Substitutions at the interface between an antibody Fv and an SCP2 domain-containing protein

The starting design was a 226-residue antibody Fv, modelled against a largely helical surface of an SCP2 domain-containing protein from an unclassified Hyphomicrobium. All structures and binding effects described here were computed, not measured.

Target sequence: MIGLFERLPALVEANADLVKRGRFLSTDFALVVGATPLLVRVEAGRVTSVARGPFLLRPWTFSITAAPETWLKLLKPVPDPGTHDLMALSKVGLARIEGNLQPFMANLQVIKDIVTAPRALM

Starting design: VH: EVQLVQSGAEVKKPGSSVKVSCKASGYISSIDSFHWVRQAPGQGLEWIGYILPLLGMTKYAQKFQGRVTLTSDKSTSTAYMELSSLRSEDTAVYYCARANFDYIAMDVWGQGTTVTVSS VL: DIQMTQSPSSLSASVGDRVTITCRASEHDIGIMSWYQQKPGKVPKLLIYNVDYLFEGVPSRFSGSGSGTDFTLTISSLQPEDVATYYCQHLLRNIVTFGQGTRLEIK

In silico complex, binder last:
Amino acid sequence: MIGLFERLPALVEANADLVKRGRFLSTDFALVVGATPLLVRVEAGRVTSVARGPFLLRPWTFSITAAPETWLKLLKPVPDPGTHDLMALSKVGLARIEGNLQPFMANLQVIKDIVTAPRALM
Amino acid sequence: EVQLVQSGAEVKKPGSSVKVSCKASGYISSIDSFHWVRQAPGQGLEWIGYILPLLGMTKYAQKFQGRVTLTSDKSTSTAYMELSSLRSEDTAVYYCARANFDYIAMDVWGQGTTVTVSS
Amino acid sequence: DIQMTQSPSSLSASVGDRVTITCRASEHDIGIMSWYQQKPGKVPKLLIYNVDYLFEGVPSRFSGSGSGTDFTLTISSLQPEDVATYYCQHLLRNIVTFGQGTRLEIK
Repeated sequence: MIGLFERLPALVEANADLVKRGRFLSTDFALVVGATPLLVRVEAGRVTSVARGPFLLRPWTFSITAAPETWLKLLKPVPDPGTHDLMALSKVGLARIEGNLQPFMANLQVIKDIVTAPRALM
Repeated sequence: EVQLVQSGAEVKKPGSSVKVSCKASGYISSIDSFHWVRQAPGQGLEWIGYILPLLGMTKYAQKFQGRVTLTSDKSTSTAYMELSSLRSEDTAVYYCARANFDYIAMDVWGQGTTVTVSS
Repeated sequence: DIQMTQSPSSLSASVGDRVTITCRASEHDIGIMSWYQQKPGKVPKLLIYNVDYLFEGVPSRFSGSGSGTDFTLTISSLQPEDVATYYCQHLLRNIVTFGQGTRLEIK
């Protein structure tokens, strides 16, 4: 899963509509694949970096955690009902969203679209 | 540590089918995928297709559409490639390879299975 | 369909030389590039994944680079054990395409 998320800078850059819709979003968040955190940095709607851990001080405002299998089901090109949406996964306990959720909730659709951008590689 | 062990060499007549097995041992993640790649004598690598068991997904190179079927058996950790309507041009070494999504590349290769198609 | 063209198709170099092998995609896309080494009589081995990441256990004299349609594999100081055929690989939407290969020999 890590390799798919490391493509986020290129994947988001290739989606001009997404960059435009997210232009007021600047945040750091973690995508946690099982126990492995990836630090995603967003500046004005562009993903500027994805860094592997370890991180001693958790340098992110919020995190999204799921098992590798859950991430892969979410990233299926035409995902199945129930694994198609990050909030649906959170509701049933397959994904966990923690930390300062203000930037997440204020930019919910943009963040969802960033997180699912790897579907284009599938 | 992951190892892929393939079935033994096969000699086939034109028009027949071959089924090659690829048994995985060691740690296999439920999200791993398996690719099949062949190499004719003195030639380069040619991708045949892949199977992703977790999602029930398969894809085949256009050249092999209609002649190849990729399957897997989770209980035995074994992937299979069946190639039908064999021709002399199908004479090659057939490799299976594991890919994981940490590298998005084929990081473990089987030893290869020689398939010879002759009249 | 994307085509991957490697150049040169064969190459002779001396121990210690810097060697560069190129791979050109027929079009620019968001696909992922990898490099493989196949020594004579051996199975292929992964060298470089995702353009420029060195696979574990691969000597640091190997490196990858590139963007757009042009990608390179570089061996900074050729060693005798580097005699092999090298393949680039493109992956997009789970479709894989290999370059035709570059055969590397020692003078």

Numbering is sequential along each chain, and residues without a heavy-chain or light-chain label belong to the target. Heavy-chain F101, D102 and I104, in CDR-H3, met the target's N-terminus from M1 to L4. Heavy-chain S30, I31, L52, L54, L55 and M57 lay along the helix and loop from P68 to P77. Light-chain I30, I32 and N50 surrounded R7, while light-chain R93 and N94 hydrogen-bonded to the backbone of the C-terminal L121 and M122. Each round modified the best design so far, the incumbent, and was compared with it.

1. The variant with L to K at heavy-chain position 55, K to Y at heavy-chain position 59 and I to S at light-chain position 30 showed far poorer predicted binding. Heavy-chain L55 had rested against L72, K73 and K76, and light-chain I30 against L11, but the variant could not be placed reliably. A lysine beside target lysines may have been repelled, although no substitution was tested alone. The starting design stayed.

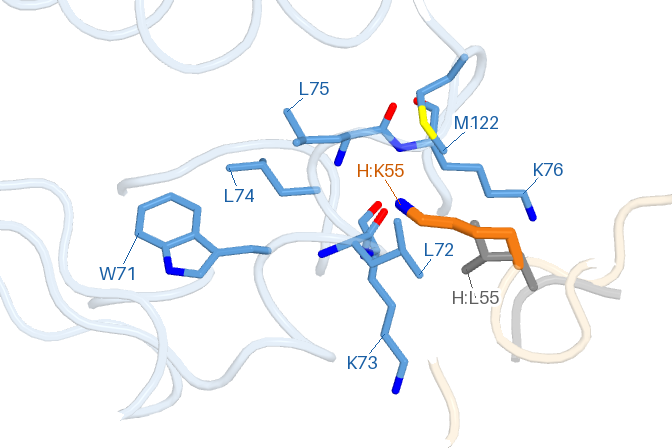
L to K at heavy-chain position 55, overlaid on the earlier pose, with the old side chain gray, the new one orange and target residues including L72, K73 and K76 blue. The close-ups each come from a single predicted structure, whose polar contacts are dashed; the description keeps to bonds found in a majority of the models.

2. When V to D at light-chain position 51 was introduced, binding was predicted to improve. The valine had made no lasting contact, whereas the aspartate formed a salt bridge with R7. Giving this arginine a countercharge probably explained the gain, and the variant became the incumbent.

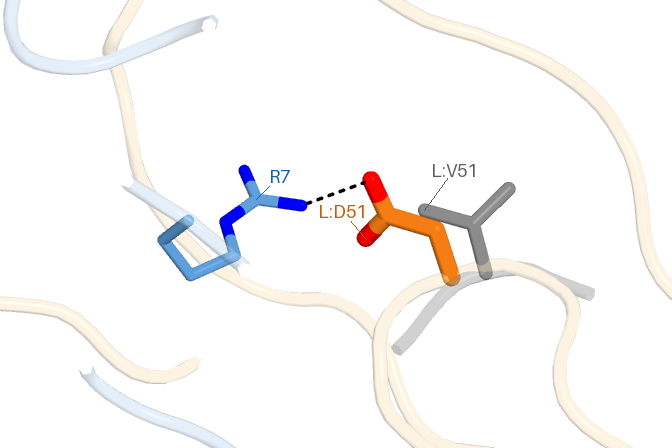
V to D at light-chain position 51, beside target R7.

3. The variant with L to R at heavy-chain position 54 and L to Y at heavy-chain position 55, modelled with the target, appeared a far weaker binder and was discarded. Both leucines had touched L72, and no dependable pose emerged without them. Larger, more polar side chains may have disrupted this hydrophobic contact.

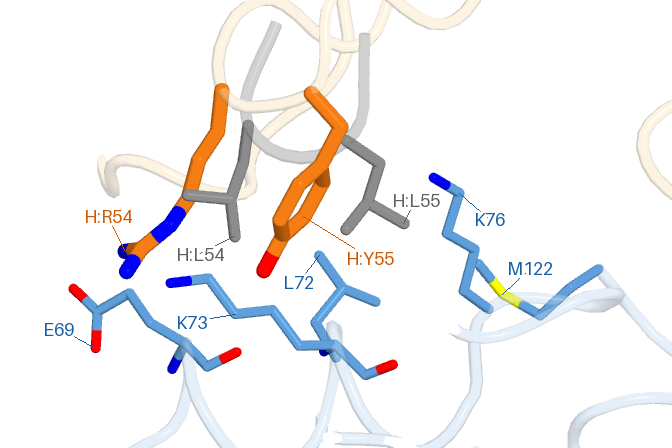
L to R and L to Y at heavy-chain positions 54 and 55, overlaid on the earlier pose near target E69, L72, K73 and K76.

4. Combining I to P at heavy-chain position 31, D to N at heavy-chain position 102 and R to S at light-chain position 93 gave far poorer predicted binding. The original residues had engaged the patch around L72, the N-terminal backbone and L121, respectively. The new complex was too uncertain to identify a cause, though proline might have distorted CDR-H1. None was kept.

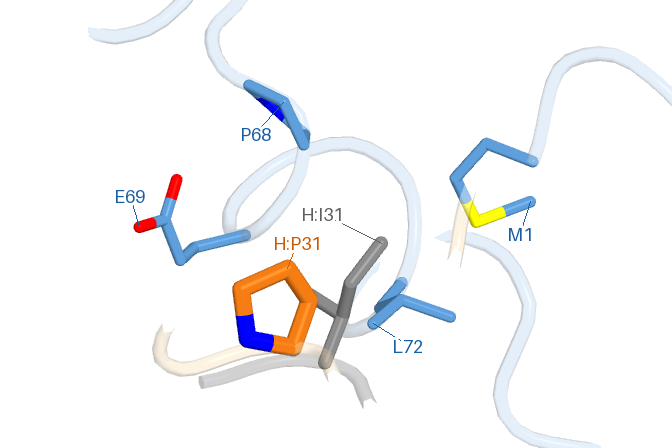
I to P at heavy-chain position 31, with target M1, P68, E69 and L72.

5. With I to V at heavy-chain position 104, binding was expected to stay about the same. Valine lay against G3 and L4 as isoleucine had, suggesting that the extra methyl group was dispensable. Heavy-chain D102 gained a backbone hydrogen bond with G3, but the incumbent remained.

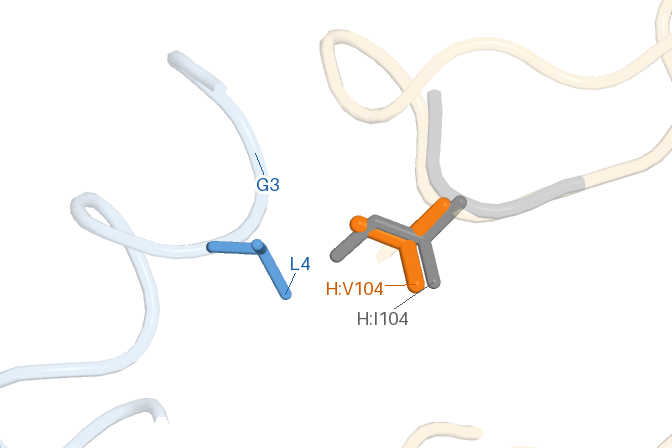
I to V at heavy-chain position 104, with target G3 and L4.

6. The variant with I to Y at heavy-chain position 104 seemed, in the modelled complex, a far weaker binder and was set aside. Tyrosine touched L4 but not G3, heavy-chain F101 lost its backbone hydrogen bonds with both, and heavy-chain I31 parted from M1. Since valine had been tolerated, the ring was probably too bulky for this close approach to the helix.

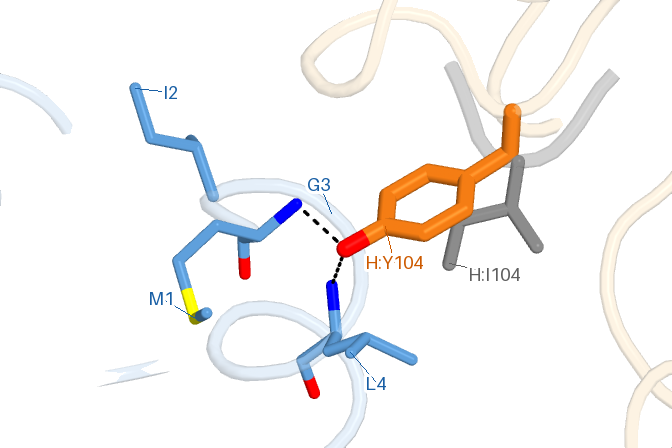
I to Y at heavy-chain position 104, with target M1 through L4.

7. The variant with L to F at heavy-chain position 52, L to I at heavy-chain position 54 and L to R at light-chain position 92 showed much poorer computed binding and was dropped. The heavy-chain leucines had contacted L72, while the light-chain leucine had only grazed A120 and L121. Shape may have mattered as well as hydrophobicity near L72, but without a trustworthy pose the cause remained open.

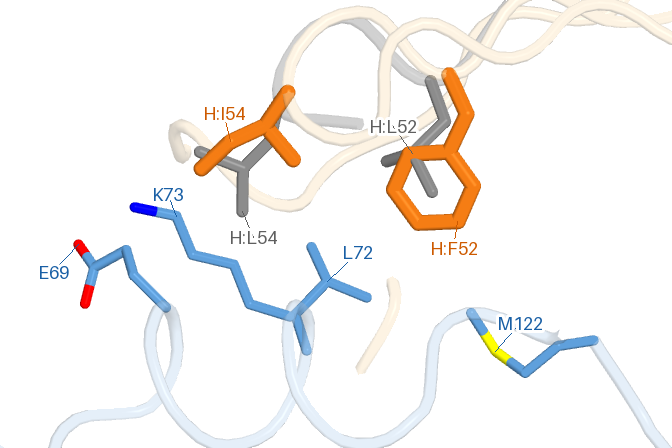
L to F and L to I at heavy-chain positions 52 and 54, with target E69, L72 and K73.

8. When F to Y at heavy-chain position 101 and R to K at light-chain position 93 were introduced, predicted binding improved. Tyrosine preserved the ring's contacts with M1, L4, L72 and M122 and the backbone bonds with G3 and L4, though not that with M1. Lysine retained the backbone bond with L121 and added contact with M122. Either conservative substitution could have refined the fit, and both were carried forward.

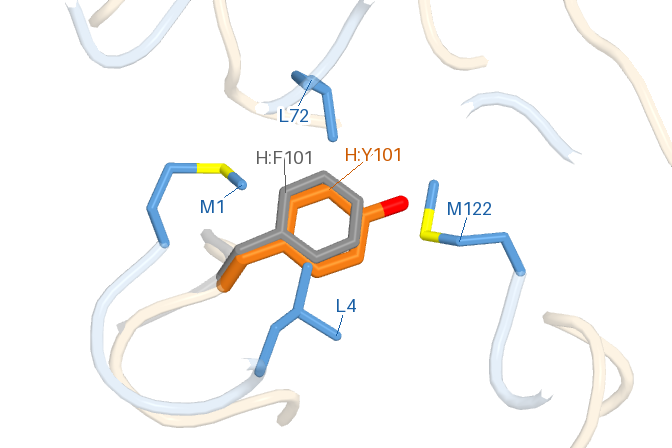
F to Y at heavy-chain position 101, among target M1, L4, L72 and M122.

9. Modelled in complex, the variant with L to F at heavy-chain position 55 and I to W at light-chain position 32 appeared a weaker binder. Both rings kept their predecessors' partners, and tryptophan also reached G3 and L4. However, heavy-chain Y101 lost its backbone bond with G3, heavy-chain I31 left M1 and heavy-chain M57 left P77. The added bulk perhaps displaced neighbouring loops, and the incumbent stood.

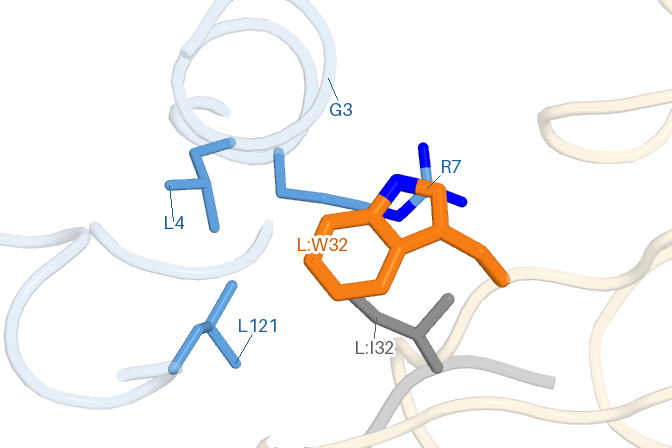
I to W at light-chain position 32, with target G3, L4, R7 and L121.

10. The variant with I to Y at light-chain position 30 showed poorer predicted binding and was not retained. Tyrosine maintained the backbone bond to R7 and contact with L11, but exchanged L121 for A14 and A120. Despite the ring's longer reach, this surface apparently preferred a compact aliphatic group.

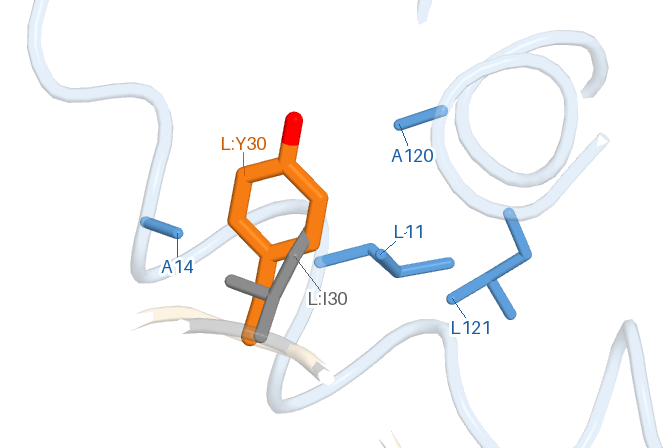
I to Y at light-chain position 30, with target L11, A14, A120 and L121.

11. With S to Y at heavy-chain position 30, L to I at heavy-chain position 55 and N to S at light-chain position 94, binding was predicted to weaken greatly. Heavy-chain Y30 lost the serine's hydrogen bond to E69, and heavy-chain I55 kept K76 but not L72 or K73. Light-chain S94 still bonded to L121 but no longer rested against M122. A looser hold on the L72 helix was a plausible cause, and the incumbent was unchanged.

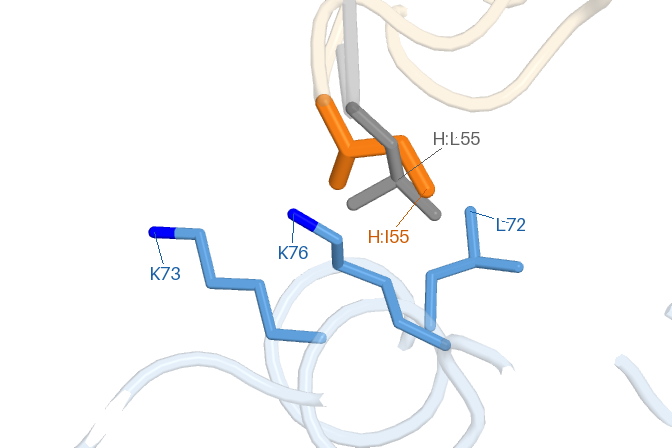
L to I at heavy-chain position 55, with target L72, K73 and K76.

12. The variant with I to R at heavy-chain position 31, modelled with the target, was seemingly a far weaker binder and was rejected. Arginine formed a salt bridge with E69 and still touched P68 and L72, but lost M1, while heavy-chain L52 separated from L72. The charge pair apparently could not repay the cost of fitting a long, charged side chain into this patch.

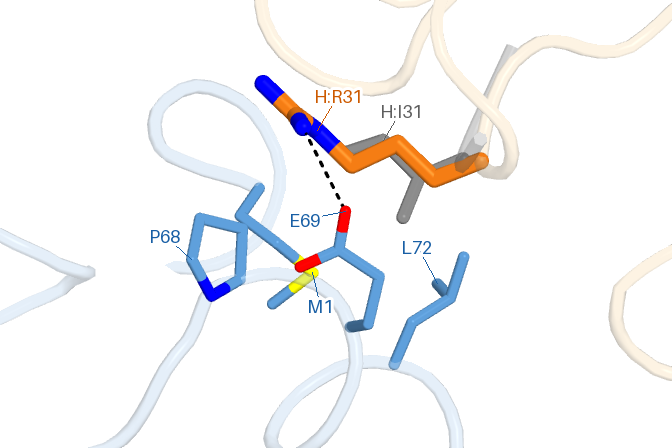
I to R at heavy-chain position 31, with target M1, P68, E69 and L72.

13. The variant with I to V at light-chain position 30 and N to S at light-chain position 94 showed better predicted binding and became the incumbent. Valine kept R7 and L11 but released L121. Serine retained the bond with L121 and traded packing against M122 for a hydrogen bond to its backbone. Light-chain K93 gained a backbone bond with A120, although heavy-chain D102 stopped leaning on I2. Smaller side chains may have let the C-terminus settle against CDR-L3, but their contributions were not separated.

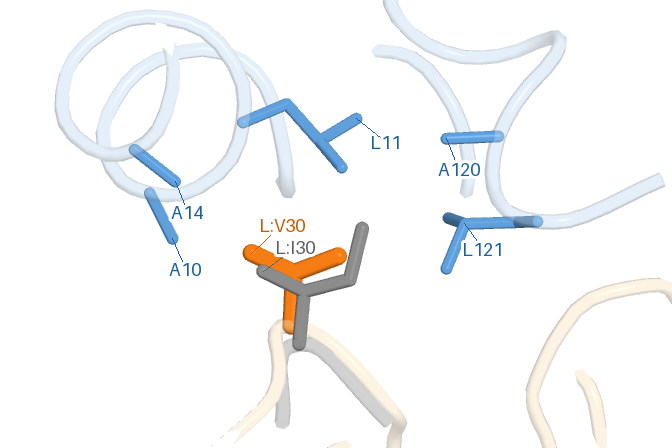
I to V at light-chain position 30, with target A10, L11, A14, A120 and L121.

14. When Y to H at heavy-chain position 101, G to H at light-chain position 31 and S to D at light-chain position 94 were introduced, computed binding weakened sharply. Heavy-chain H101 bonded only to the M1 backbone, losing the tyrosine's hydrophobic contacts. Light-chain D94 touched M122 but lost the serine's hydrogen bonds, whereas light-chain H31 kept the backbone bond to R7. Losses at both target termini probably contributed, and the variant was discarded.

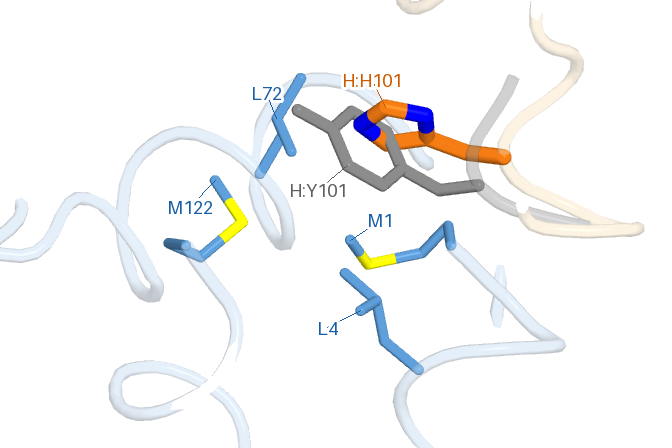
Y to H at heavy-chain position 101, with target M1, L4, L72 and M122.

15. The variant with I to T at heavy-chain position 31, A to F at heavy-chain position 99 and I to V at light-chain position 32 appeared, as modelled, a stronger binder and replaced the incumbent. Threonine kept P68, E69 and L72 but not M1, valine kept R7 and L121, and phenylalanine, like alanine, made no persistent contact. Heavy-chain L54 reached K73 and heavy-chain L55 gained a backbone bond to K76, while heavy-chain Y101 lost L72 and its bond with L4. This suggested a small repositioning, attributable to no single substitution.

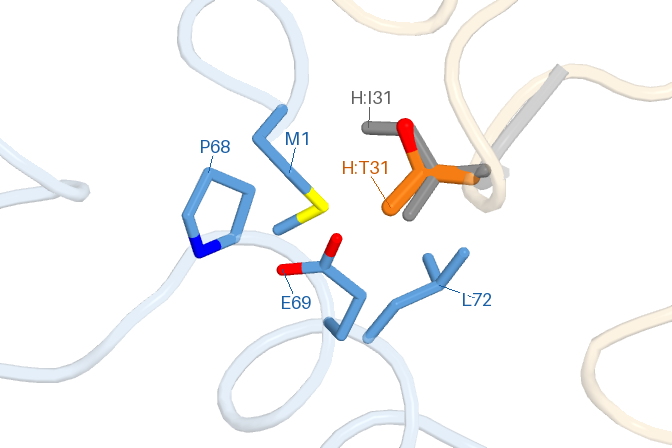
I to T at heavy-chain position 31, with target M1, P68, E69 and L72.

16. The variant with Y to I at heavy-chain position 101 and D to N at light-chain position 51 showed poorer predicted binding and was not adopted. Isoleucine kept L4 and engaged M1 but lost G3 and M122. The neutral asparagine scarcely reached R7, and light-chain V30, G31 and N50 all lost their hydrogen bonds to it. The salt bridge may therefore have held that arginine in place for its other partners.

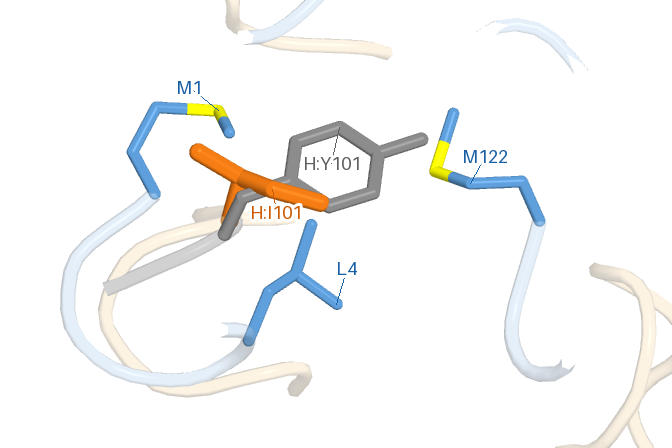
Y to I at heavy-chain position 101, with target M1, L4 and M122.

The best design came from round 15 and carried heavy-chain T31, F99 and Y101 with light-chain V30, V32, D51, K93 and S94. It was predicted to bind far better than the starting design, with a confidently modelled interface.

Final design: VH: EVQLVQSGAEVKKPGSSVKVSCKASGYISSTDSFHWVRQAPGQGLEWIGYILPLLGMTKYAQKFQGRVTLTSDKSTSTAYMELSSLRSEDTAVYYCARFNYDYIAMDVWGQGTTVTVSS VL: DIQMTQSPSSLSASVGDRVTITCRASEHDVGVMSWYQQKPGKVPKLLIYNDDYLFEGVPSRFSGSGSGTDFTLTISSLQPEDVATYYCQHLLKSIVTFGQGTRLEIK

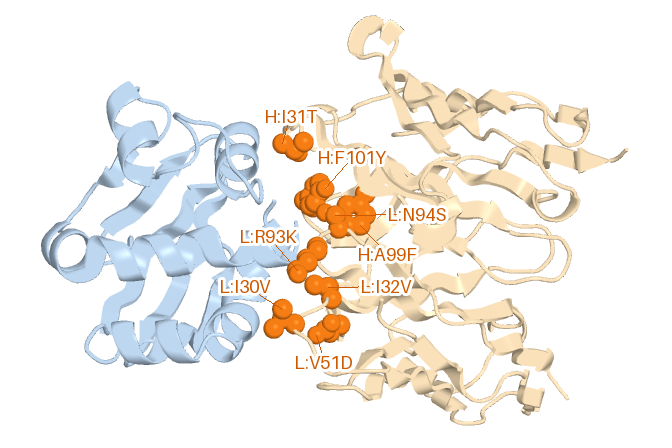
The final complex, with the target pale blue, the binder pale orange and side chains that differ from the start as orange spheres.

Overall, the predictions favored a binder that held both target termini, R7 and the L72 helix together. The clearest preference was for aspartate at light-chain position 51, opposite R7, with compact aliphatic residues nearby at light-chain positions 30 and 32. At the termini, the favored designs had tyrosine or phenylalanine at heavy-chain position 101, aspartate at 102 and isoleucine or valine at 104, while light-chain K93 and S94 bonded to the C-terminal backbone. Along the L72 helix they kept serine at heavy-chain position 30, isoleucine or threonine at 31 and leucines at 52, 54 and 55, although most of this evidence came from combined substitutions. The predictions disfavored tyrosine at heavy-chain position 104 or light-chain position 30 and arginine at heavy-chain position 31, suggesting that added bulk should be avoided where it disturbs existing contacts, even when it offers new ones.